Engineer: The target is 3-deoxy-manno-octulosonate cytidylyltransferase from Aquificota: MAVIIIPARLGSTRLKNKLLLKAGGKPIIKWTAENCLRVKSAEKVIVATDSEQIMEVFKESKDIDVVLTPSDLKSGTDRVAFVARNLKTERVVNVQGDEPLIDPDDIDRLIRSLDRSDVSTLSFPLKDEGDYLNPNIVKVVTDKDNYALYFSRSPIPYCRDADFSQMARTYKNIILKHIGIYGYKWDVLMEFAYSMEESPIEQIEKLEQLRLLYNGYRIKVITAKKDTVGIDTEEDFKYFCKIVEEQENKG

The starting binder is a nanobody: QVQLQESGGGLVQPGGSLRLSCAASGSTSSIILMGWYRQVPGKERELVATIFKTRATRFADSARGRFTISRGNAKNTVYLQMNNLKPEDTAVYYCWSMASRSEPTLTWGQGTQVTVSS

The two are predicted to dock like this:
């Protein structure tokens, strides 16, 4: 069992107030939180926000707790840890507020992986060379036991002698995109947020999970059964609205 | 439960040093973090330094390079060595701890006054 904490800051710069944009009459943040309620191993879902507007979204919700957090927290993970520090729990999952499409069963598998790991995350096989080359899509390379060897915005593993398509077909489930959802043992999350200094490699890549690797922690990587797309741009939002409309028509 | 007792505060001139100590008692085996916050009257408590078990440490920017944090041999006492003290370091210093499988998970000491006067 785990507590799912959804950091929700209103001050997005790319798509203004994106967590409050509505698809099918419901704000994105509410879609994300209600999707997390479908996770079988979730004992509680908490929205952690600096915004009274986001708090109002959940005013009538009895199954989703909402907590006001300081606006000057430096990251979503710091916001999650701030809330978790007050909880008597052993497992915490960080789900971003703009991730309404993550499959609840994949989140459940991530939570269960903490039986044998301190930190876990998700990946999905890359199918498209454009994504492989895109520095906004994080790649992860794993060892034979599915622990992360490295995360990078660069195309790793490098396809030296053949094109991406040939390598992805030959070595199935090896060239992976990272899905930025994390499960933590509670004490490791507290160490990360309150006692680990930022590492040089995380500063260079702008990837906070490298702090864990740099400090000798292992990150278990679970291959998701379904891909997901977060809502970052107006195009992402329009795509999500289409999905919601299509699901409502099918009932 | 965990109980925390601070000591070592006092009055010091700018450029001086103080060593604060915090002794933990009670259910100490569940403690994962110990550290220090400080509070200037009328302001929120701010983090100064933390230590995870015996290894990982973190400092506020204003303390880095001037302060060190360590644990004693029994792991139940934490020390804050404060060097090159400045008037802006004047505050009440609180020891705090985080404990797994505890309610509350956070415990605070009573505080010890540090005054840096010119």
């Amino acid at each position: 069992m785990a507590v799912i904490i959804i950091p929700a800051r209103l001050g997005s710069t790319r798509l203004k107030n994106k967590l409050l944009l509505k698809a099918g009459g419901k704000p994105i943040i509410k879609w994300t939180a209600e999707n997390c309620l479908r996770v079988k191993s979730a004992e509680k879902v908490i929205v952690a926000t600096d915004s009274e507007q986001i708090m109002e979204v959940f005013k009538e919700s009895k199954d989703i707790d909402v907590v006001l957090t300081p606006s000057d927290l430096k990251s979503g993970t710091d916001r999650v840890a701030f809330v978790a520090r007050n909880l008597k729990t052993e497992r915490v999952v960080n789900v971003q507020g703009d991730e309404p499409l993550i499959d609840p069963d994949d989140i459940d598998r991530l939570i269960r992986s903490l039986d044998r790991s301190d930190v876990s995350t998700l990946s999905f096989p890359l199918k498209d060379e454009g994504d492989y080359l895109n520095p906004n899509i994080v790649k992860v390379v794993t060892d034979k036991d599915n622990y992360a060897l490295y995360f990078s915005r660069s195309p790793i593993p490098y396809c030296r002698d053949a094109d991406f398509s040939q390598m992805a077909r030959t070595y199935k489930n090896i060239i992976l995109k990272h899905i930025g959802i994390y499960g933590y043992k509670w004490d490791v999350l507290m160490e990360f947020a309150y006692s680990m200094e930022e590492s040089p490699i995380e500063q260079i890549e702008k990837l906070e999970q490298l702090r864990l690797l740099y400090n000798g922690y292992r990150i278990k990587v679970i291959t998701a059964k379904k891909d997901t797309v977060g809502i970052d741009t107006e195009e992402d939002f329009k795509y999500f609205c289409k999905i919601v409309e299509e699901q409502e028509n099918k009932g | 439960q965990v109980q925390l007792q601070e000591s070592g505060g006092g009055l010091v001139q700018p450029g001086g040093s103080l060593r604060l100590s915090c002794a933990a008692s009670g259910s100490t085996s569940s403690i994962i973090l110990m550290g220090w916050y400080r509070q200037v009257p009328g302001k929120e408590r701010e983090l100064v330094a933390t230590i995870f078990k015996t290894r990982a440490t973190r400092f506020a920017d204003s303390a880095r390079g001037r302060f060190t944090i360590s644990r004693g041999n029994a792991k139940n006492t934490v020390y804050l060595q404060m060097n090159n003290l400045k008037p802006e370091d004047t505050a009440v210093y609180y020891c705090w701890s985080m404990a797994s499988r505890s309610e509350p998970t956070l415990t605070w000491g009573q505080g010890t006054q540090v005054t840096v006067s010119s």

Where do they meet?

Analyst: Around target residues R85 to E90 and W186 to E197. The binder's CDR1 rests against W186, D187 and M190, its CDR2 follows the stretch from E191 to E197, and its CDR3 reaches R85, E90 and W186. Numbering is sequential along each chain, not an antibody scheme. All structures and outcomes here are computed predictions, not laboratory measurements.

Engineer: Assess whether T50D, I51S and T57R together help or damage binding.

Analyst: Predicted binding suffers badly. Binder T50 hydrogen-bonds to the backbone of target Y194, while I51 and T57 only graze the target. The candidate has no reliable placement, and no single replacement can be blamed.

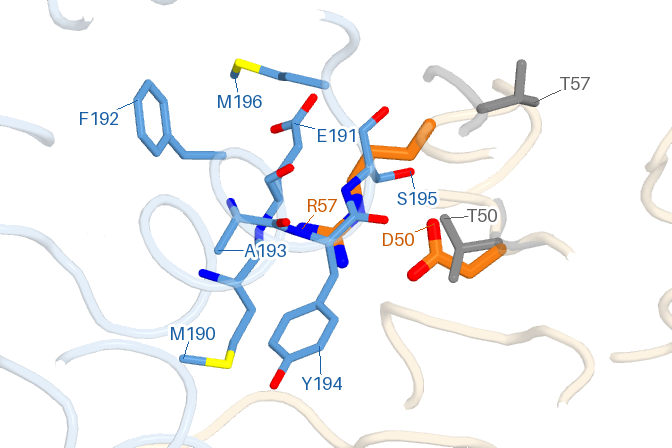
T57R and T50D overlaid on the earlier pose, with old side chains gray, new ones orange, and target residues, including Y194 and S195, blue. Here and below, any dashes link polar atoms that lie close in one sampled model; some don't hold up in repeat predictions, and the text doesn't count them.

Engineer: Does M98L improve on the starting design?

Analyst: No, they are predicted to be roughly equal. Leucine keeps methionine's packing against target R85 and M190 and trades Y194 for W186, while binder T105 and L106 lose some packing. M98 stays.

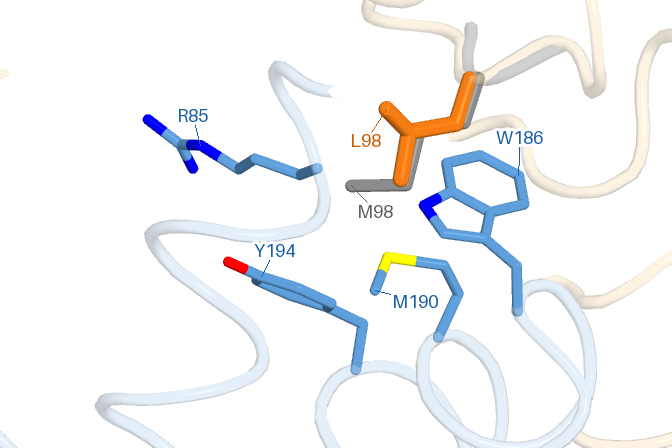
M98L beside target R85, W186, M190 and Y194.

Engineer: Is R101M a favourable change?

Analyst: No, it is predicted to be strongly unfavourable. It removes a salt bridge to target E90, and no dependable pose emerges, so this design may rely on that charge pair.

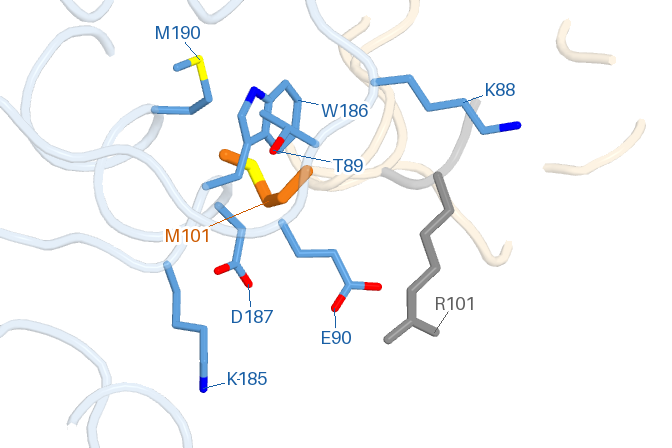
R101M overlaid on the earlier pose, near target K88, T89 and E90.

Engineer: Tell me whether F59N affects binding.

Analyst: It seems to: modelled binding weakens sharply, leaving the placement uncertain. Binder F59 hydrogen-bonds to target E197 through its backbone, which asparagine could also do, so that contact doesn't explain the loss.

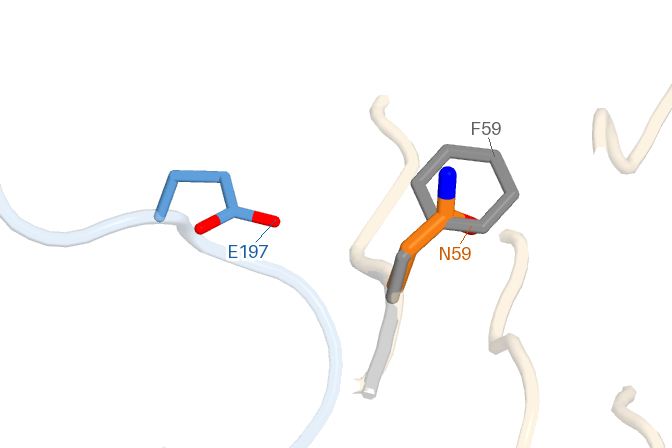
F59N overlaid on the earlier pose, near target E197.

Engineer: Characterise the effect of R101Y.

Analyst: Very unfavourable: predicted binding suffers, with no trustworthy pose. Tyrosine cannot reproduce arginine's salt bridge to target E90, again suggesting that the starting design depends on it.

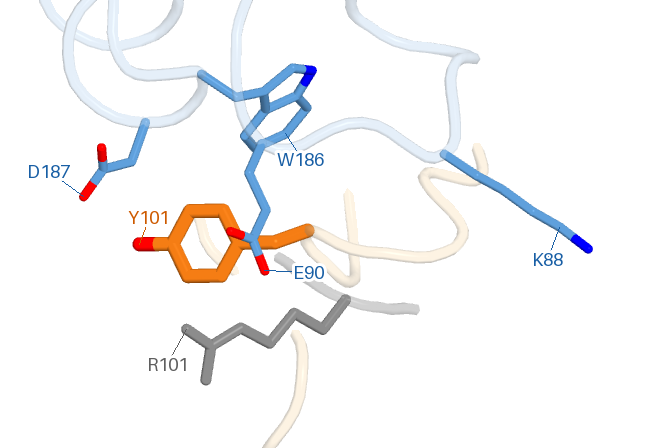
R101Y with target K88, E90, W186 and D187.

Engineer: Do A56H, S102Q and T105Y together help or damage binding?

Analyst: They damage it severely in the prediction, which finds no convincing pose. Binder A56 sits against target S195, S102 brushes K88, and T105 touches W186 and hydrogen-bonds to R85's backbone. Larger side chains may crowd these spots, but their effects can't be separated.

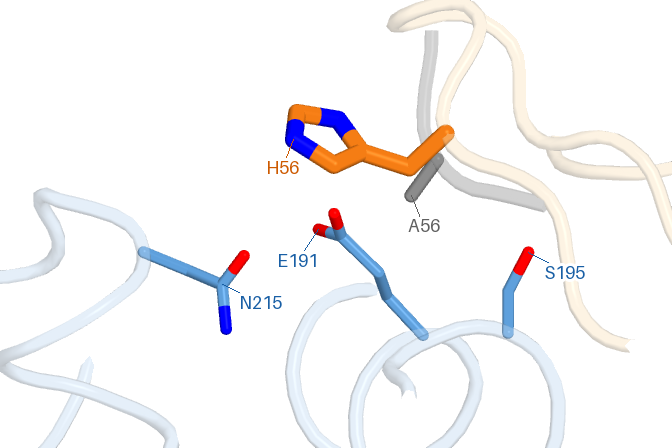
A56H overlaid on the earlier pose, near target E191 and S195.

Engineer: Is F52T an improvement on the starting design?

Analyst: Yes, a large predicted improvement, making this the best design so far. Phenylalanine packs against target E191 and makes a backbone hydrogen bond to S195, whereas threonine hardly reaches either. Binder R58 also loses its packing on target Y194. Lost contacts don't explain a gain, though a smaller residue may let the loop settle more comfortably.

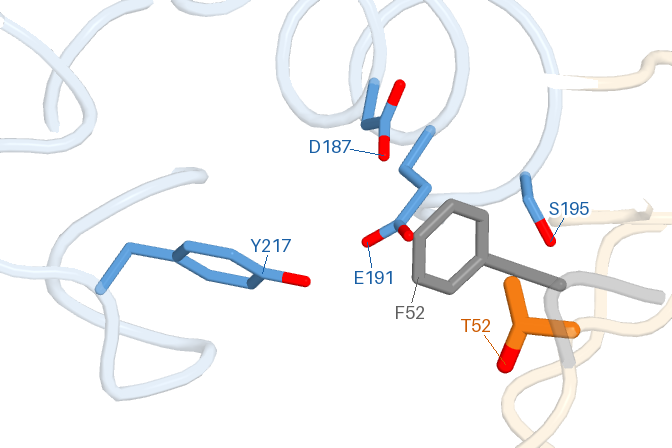
F52T with target D187, E191, S195 and Y217.

Engineer: With T52 carried forward, is T105M favourable?

Analyst: No, it is computed to be much worse, without a reliable pose. Methionine lacks threonine's hydroxyl and is longer, so it may sacrifice the hydrogen bond to target R85's backbone or fit poorly beside W186.

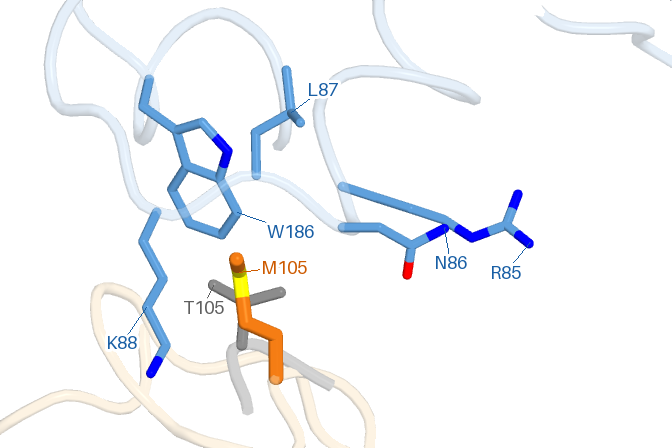
T105M with target R85, K88 and W186.

Engineer: Tell me whether R101M affects binding in this background.

Analyst: It seems to: predicted binding improves, and M101 is kept. Arginine's salt bridge to target E90 gives way to methionine packing along K88, T89 and E90. The earlier R101M candidate differs only at position 52, so this replacement's value apparently depends on another loop.

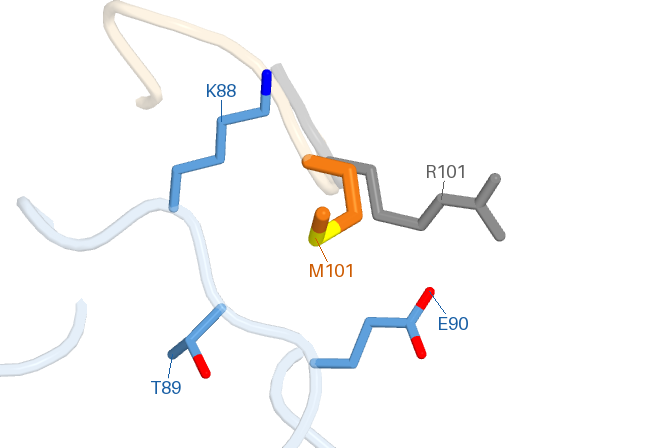
R101M beside target K88, T89 and E90.

Engineer: Characterise the effect of adding L106Y.

Analyst: Strongly unfavourable in the prediction. Tyrosine retains leucine's packing on target R85 and adds a hydrogen bond to its backbone, and CDR2 gains contacts too. However, binder M98 loses target R85, and binder M101 loses target T89 and E90. The ring may displace CDR3 at a cost the new bonds don't repay.

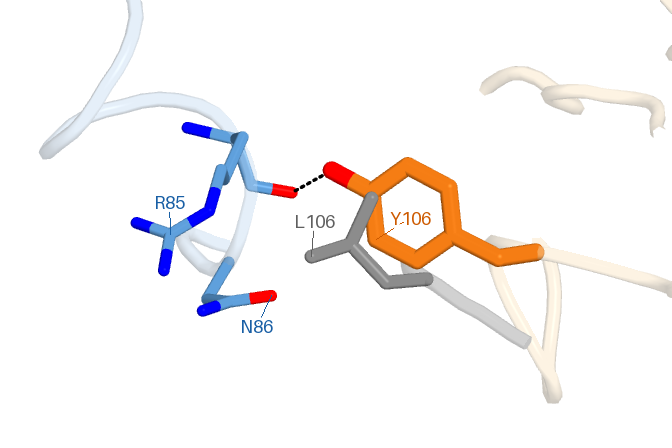
L106Y beside target R85 and N86.

Engineer: Assess whether T57A, S100T and E103Y together help or damage binding.

Analyst: Expected binding falls steeply, and the placement becomes uncertain. Beforehand, binder S100 packs against target W186 and hydrogen-bonds to D187, while T57 and E103 are peripheral. Disturbing S100 is a plausible cause, but this candidate doesn't isolate it.

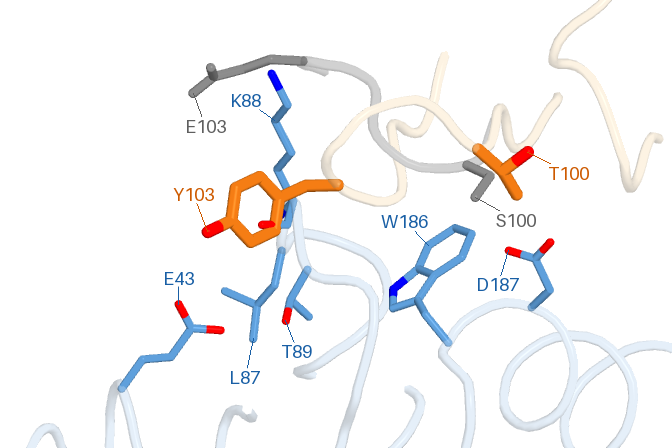
E103Y and S100T overlaid on the earlier pose, near target K88, W186 and D187.

Engineer: Do R58K, M98L and L106E improve on the best design so far?

Analyst: Yes, predicted binding improves, and all three are carried forward. E106 adds a salt bridge to the packing on target R85. K58 keeps the hydrogen bond to target A193's backbone, exchanges one to M196 for packing, and remains near the like-charged R211. L98 gives up target Y194, while binder T50 gains packing there and binder W96 gains it on R85. The new charge pair may help, but the credit belongs to the set.

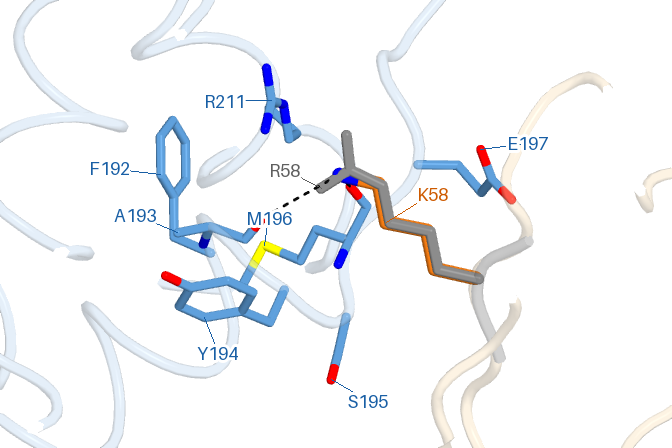
R58K with target A193, M196, E197 and R211.

Engineer: Is the combination of K58P, F59Y and S100K favourable?

Analyst: No, it is predicted to be far worse, with no credible pose. The original residues hydrogen-bond to target A193, E197 and D187, respectively. Proline could distort CDR2 and lysine could crowd target W186, but the cause is unresolved.

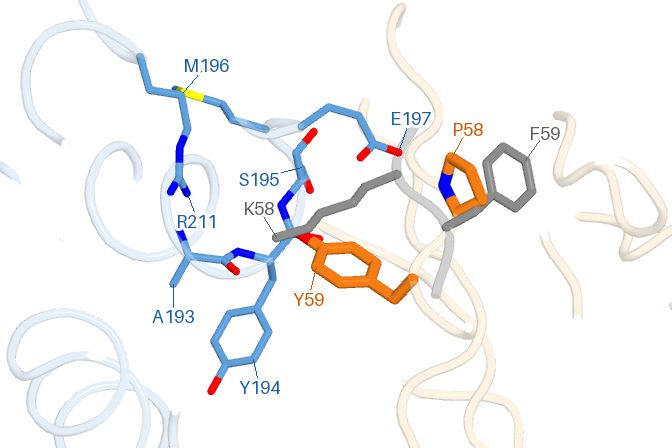
K58P and F59Y overlaid on the earlier pose, near target A193, E197 and R211.

Engineer: Tell me whether L33N affects binding.

Analyst: It seems to: computed binding weakens greatly. Asparagine still touches target M190 and adds hydrogen bonds to its backbone and to S195. Despite some new packing elsewhere, binder I32 loses target W186 and M190, and binder Y37 loses its hydrogen bond to target R85. Polar bonds appear to be a poor substitute for this hydrophobic cluster.

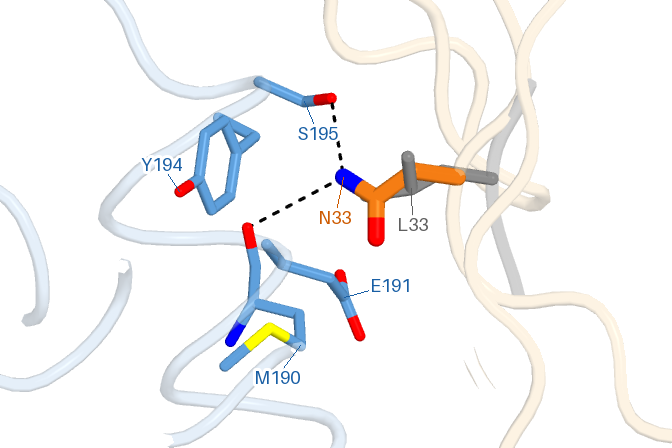
L33N with target M190, E191, Y194 and S195.

Engineer: Characterise the effect of S100Q.

Analyst: Neutral: predicted binding is about the same, so S100 stays. Glutamine packs against target W186 and D187 without serine's hydrogen bond to D187, suggesting that bond is replaceable.

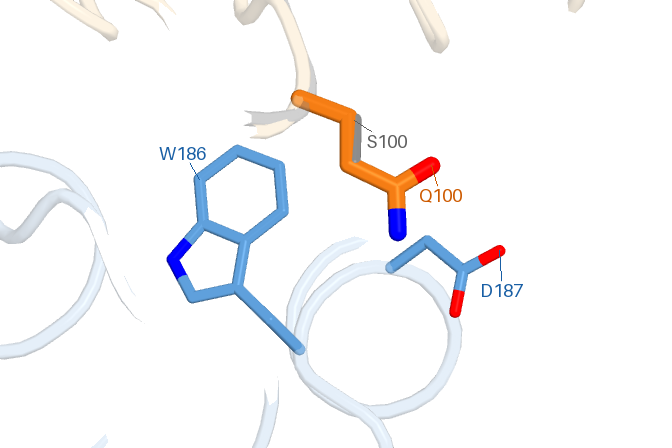
S100Q beside target W186 and D187.

Engineer: Do I32F, T52L and S100G together help or damage binding?

Analyst: Modelled binding suffers heavily. F32 trades target W186 for E191, L52 rests on E191 and S195, and G100 loses the D187 bond and scarcely reaches W186. Binder L33 also leaves target M190, and binder E44 approaches the like-charged target D72. A loosened grip on W186 may contribute, though no replacement is isolated.

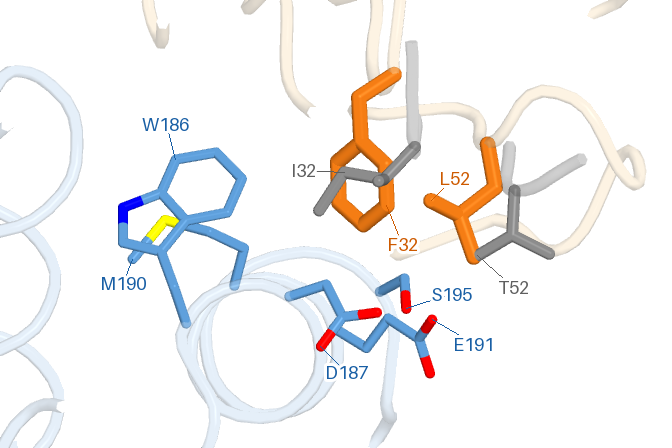
I32F and T52L with target W186, M190, E191 and S195.

Engineer: Is I32L an improvement on the best design so far?

Analyst: No, the prediction is roughly equal, so I32 stays. Leucine keeps target D187 and M190 and swaps W186 for E191. Binder L33 and W96 lose packing on target M190 and R85, respectively, perhaps offset by binder L98 reaching target Y194.

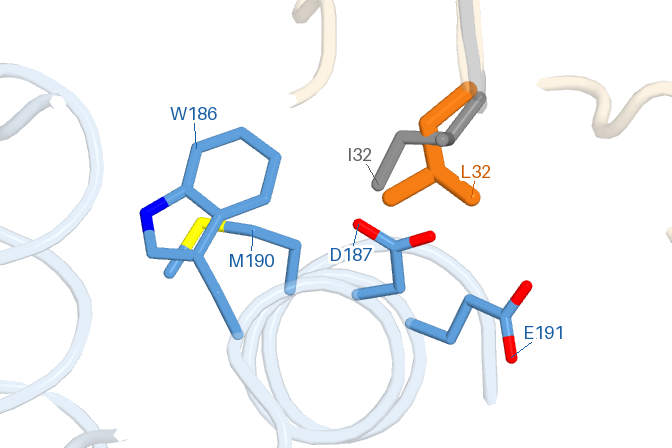
I32L with target W186, D187, M190 and E191.

Engineer: Which design is best overall?

Analyst: The one carrying F52T, R58K, M98L, R101M and L106E, which has a confidently modelled interface and is predicted to bind far better than the start: QVQLQESGGGLVQPGGSLRLSCAASGSTSSIILMGWYRQVPGKERELVATITKTRATKFADSARGRFTISRGNAKNTVYLQMNNLKPEDTAVYYCWSLASMSEPTETWGQGTQVTVSS

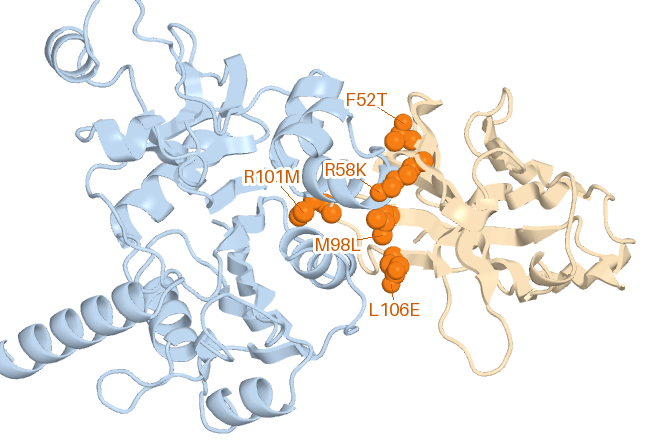
The final complex, with the target pale blue, the binder pale orange, and side chains that differ from the start as orange spheres.

Engineer: What does this target want from a binder?

Analyst: The predictions favour aliphatic side chains at binder positions 32, 33 and 98, around target M190 and W186. Target R85 is held by binder Y37, W96, L98, a compact, hydrogen-bonding T105 and an acidic E106. Along target A193 to E197, the favoured design has hydrogen bonds from binder T50, K58 and F59, plus a salt bridge from R64.

On the binder, small threonine at 52 gives the clearest predicted gain, and with it in place methionine beats arginine at 101. Serine or glutamine suits 100. The predictions argue against asparagine at 33 or 59, methionine at 105, tyrosine at 106, and replacing R101 while F52 remains. Extra hydrogen bonds seem not to pay when they cost established packing.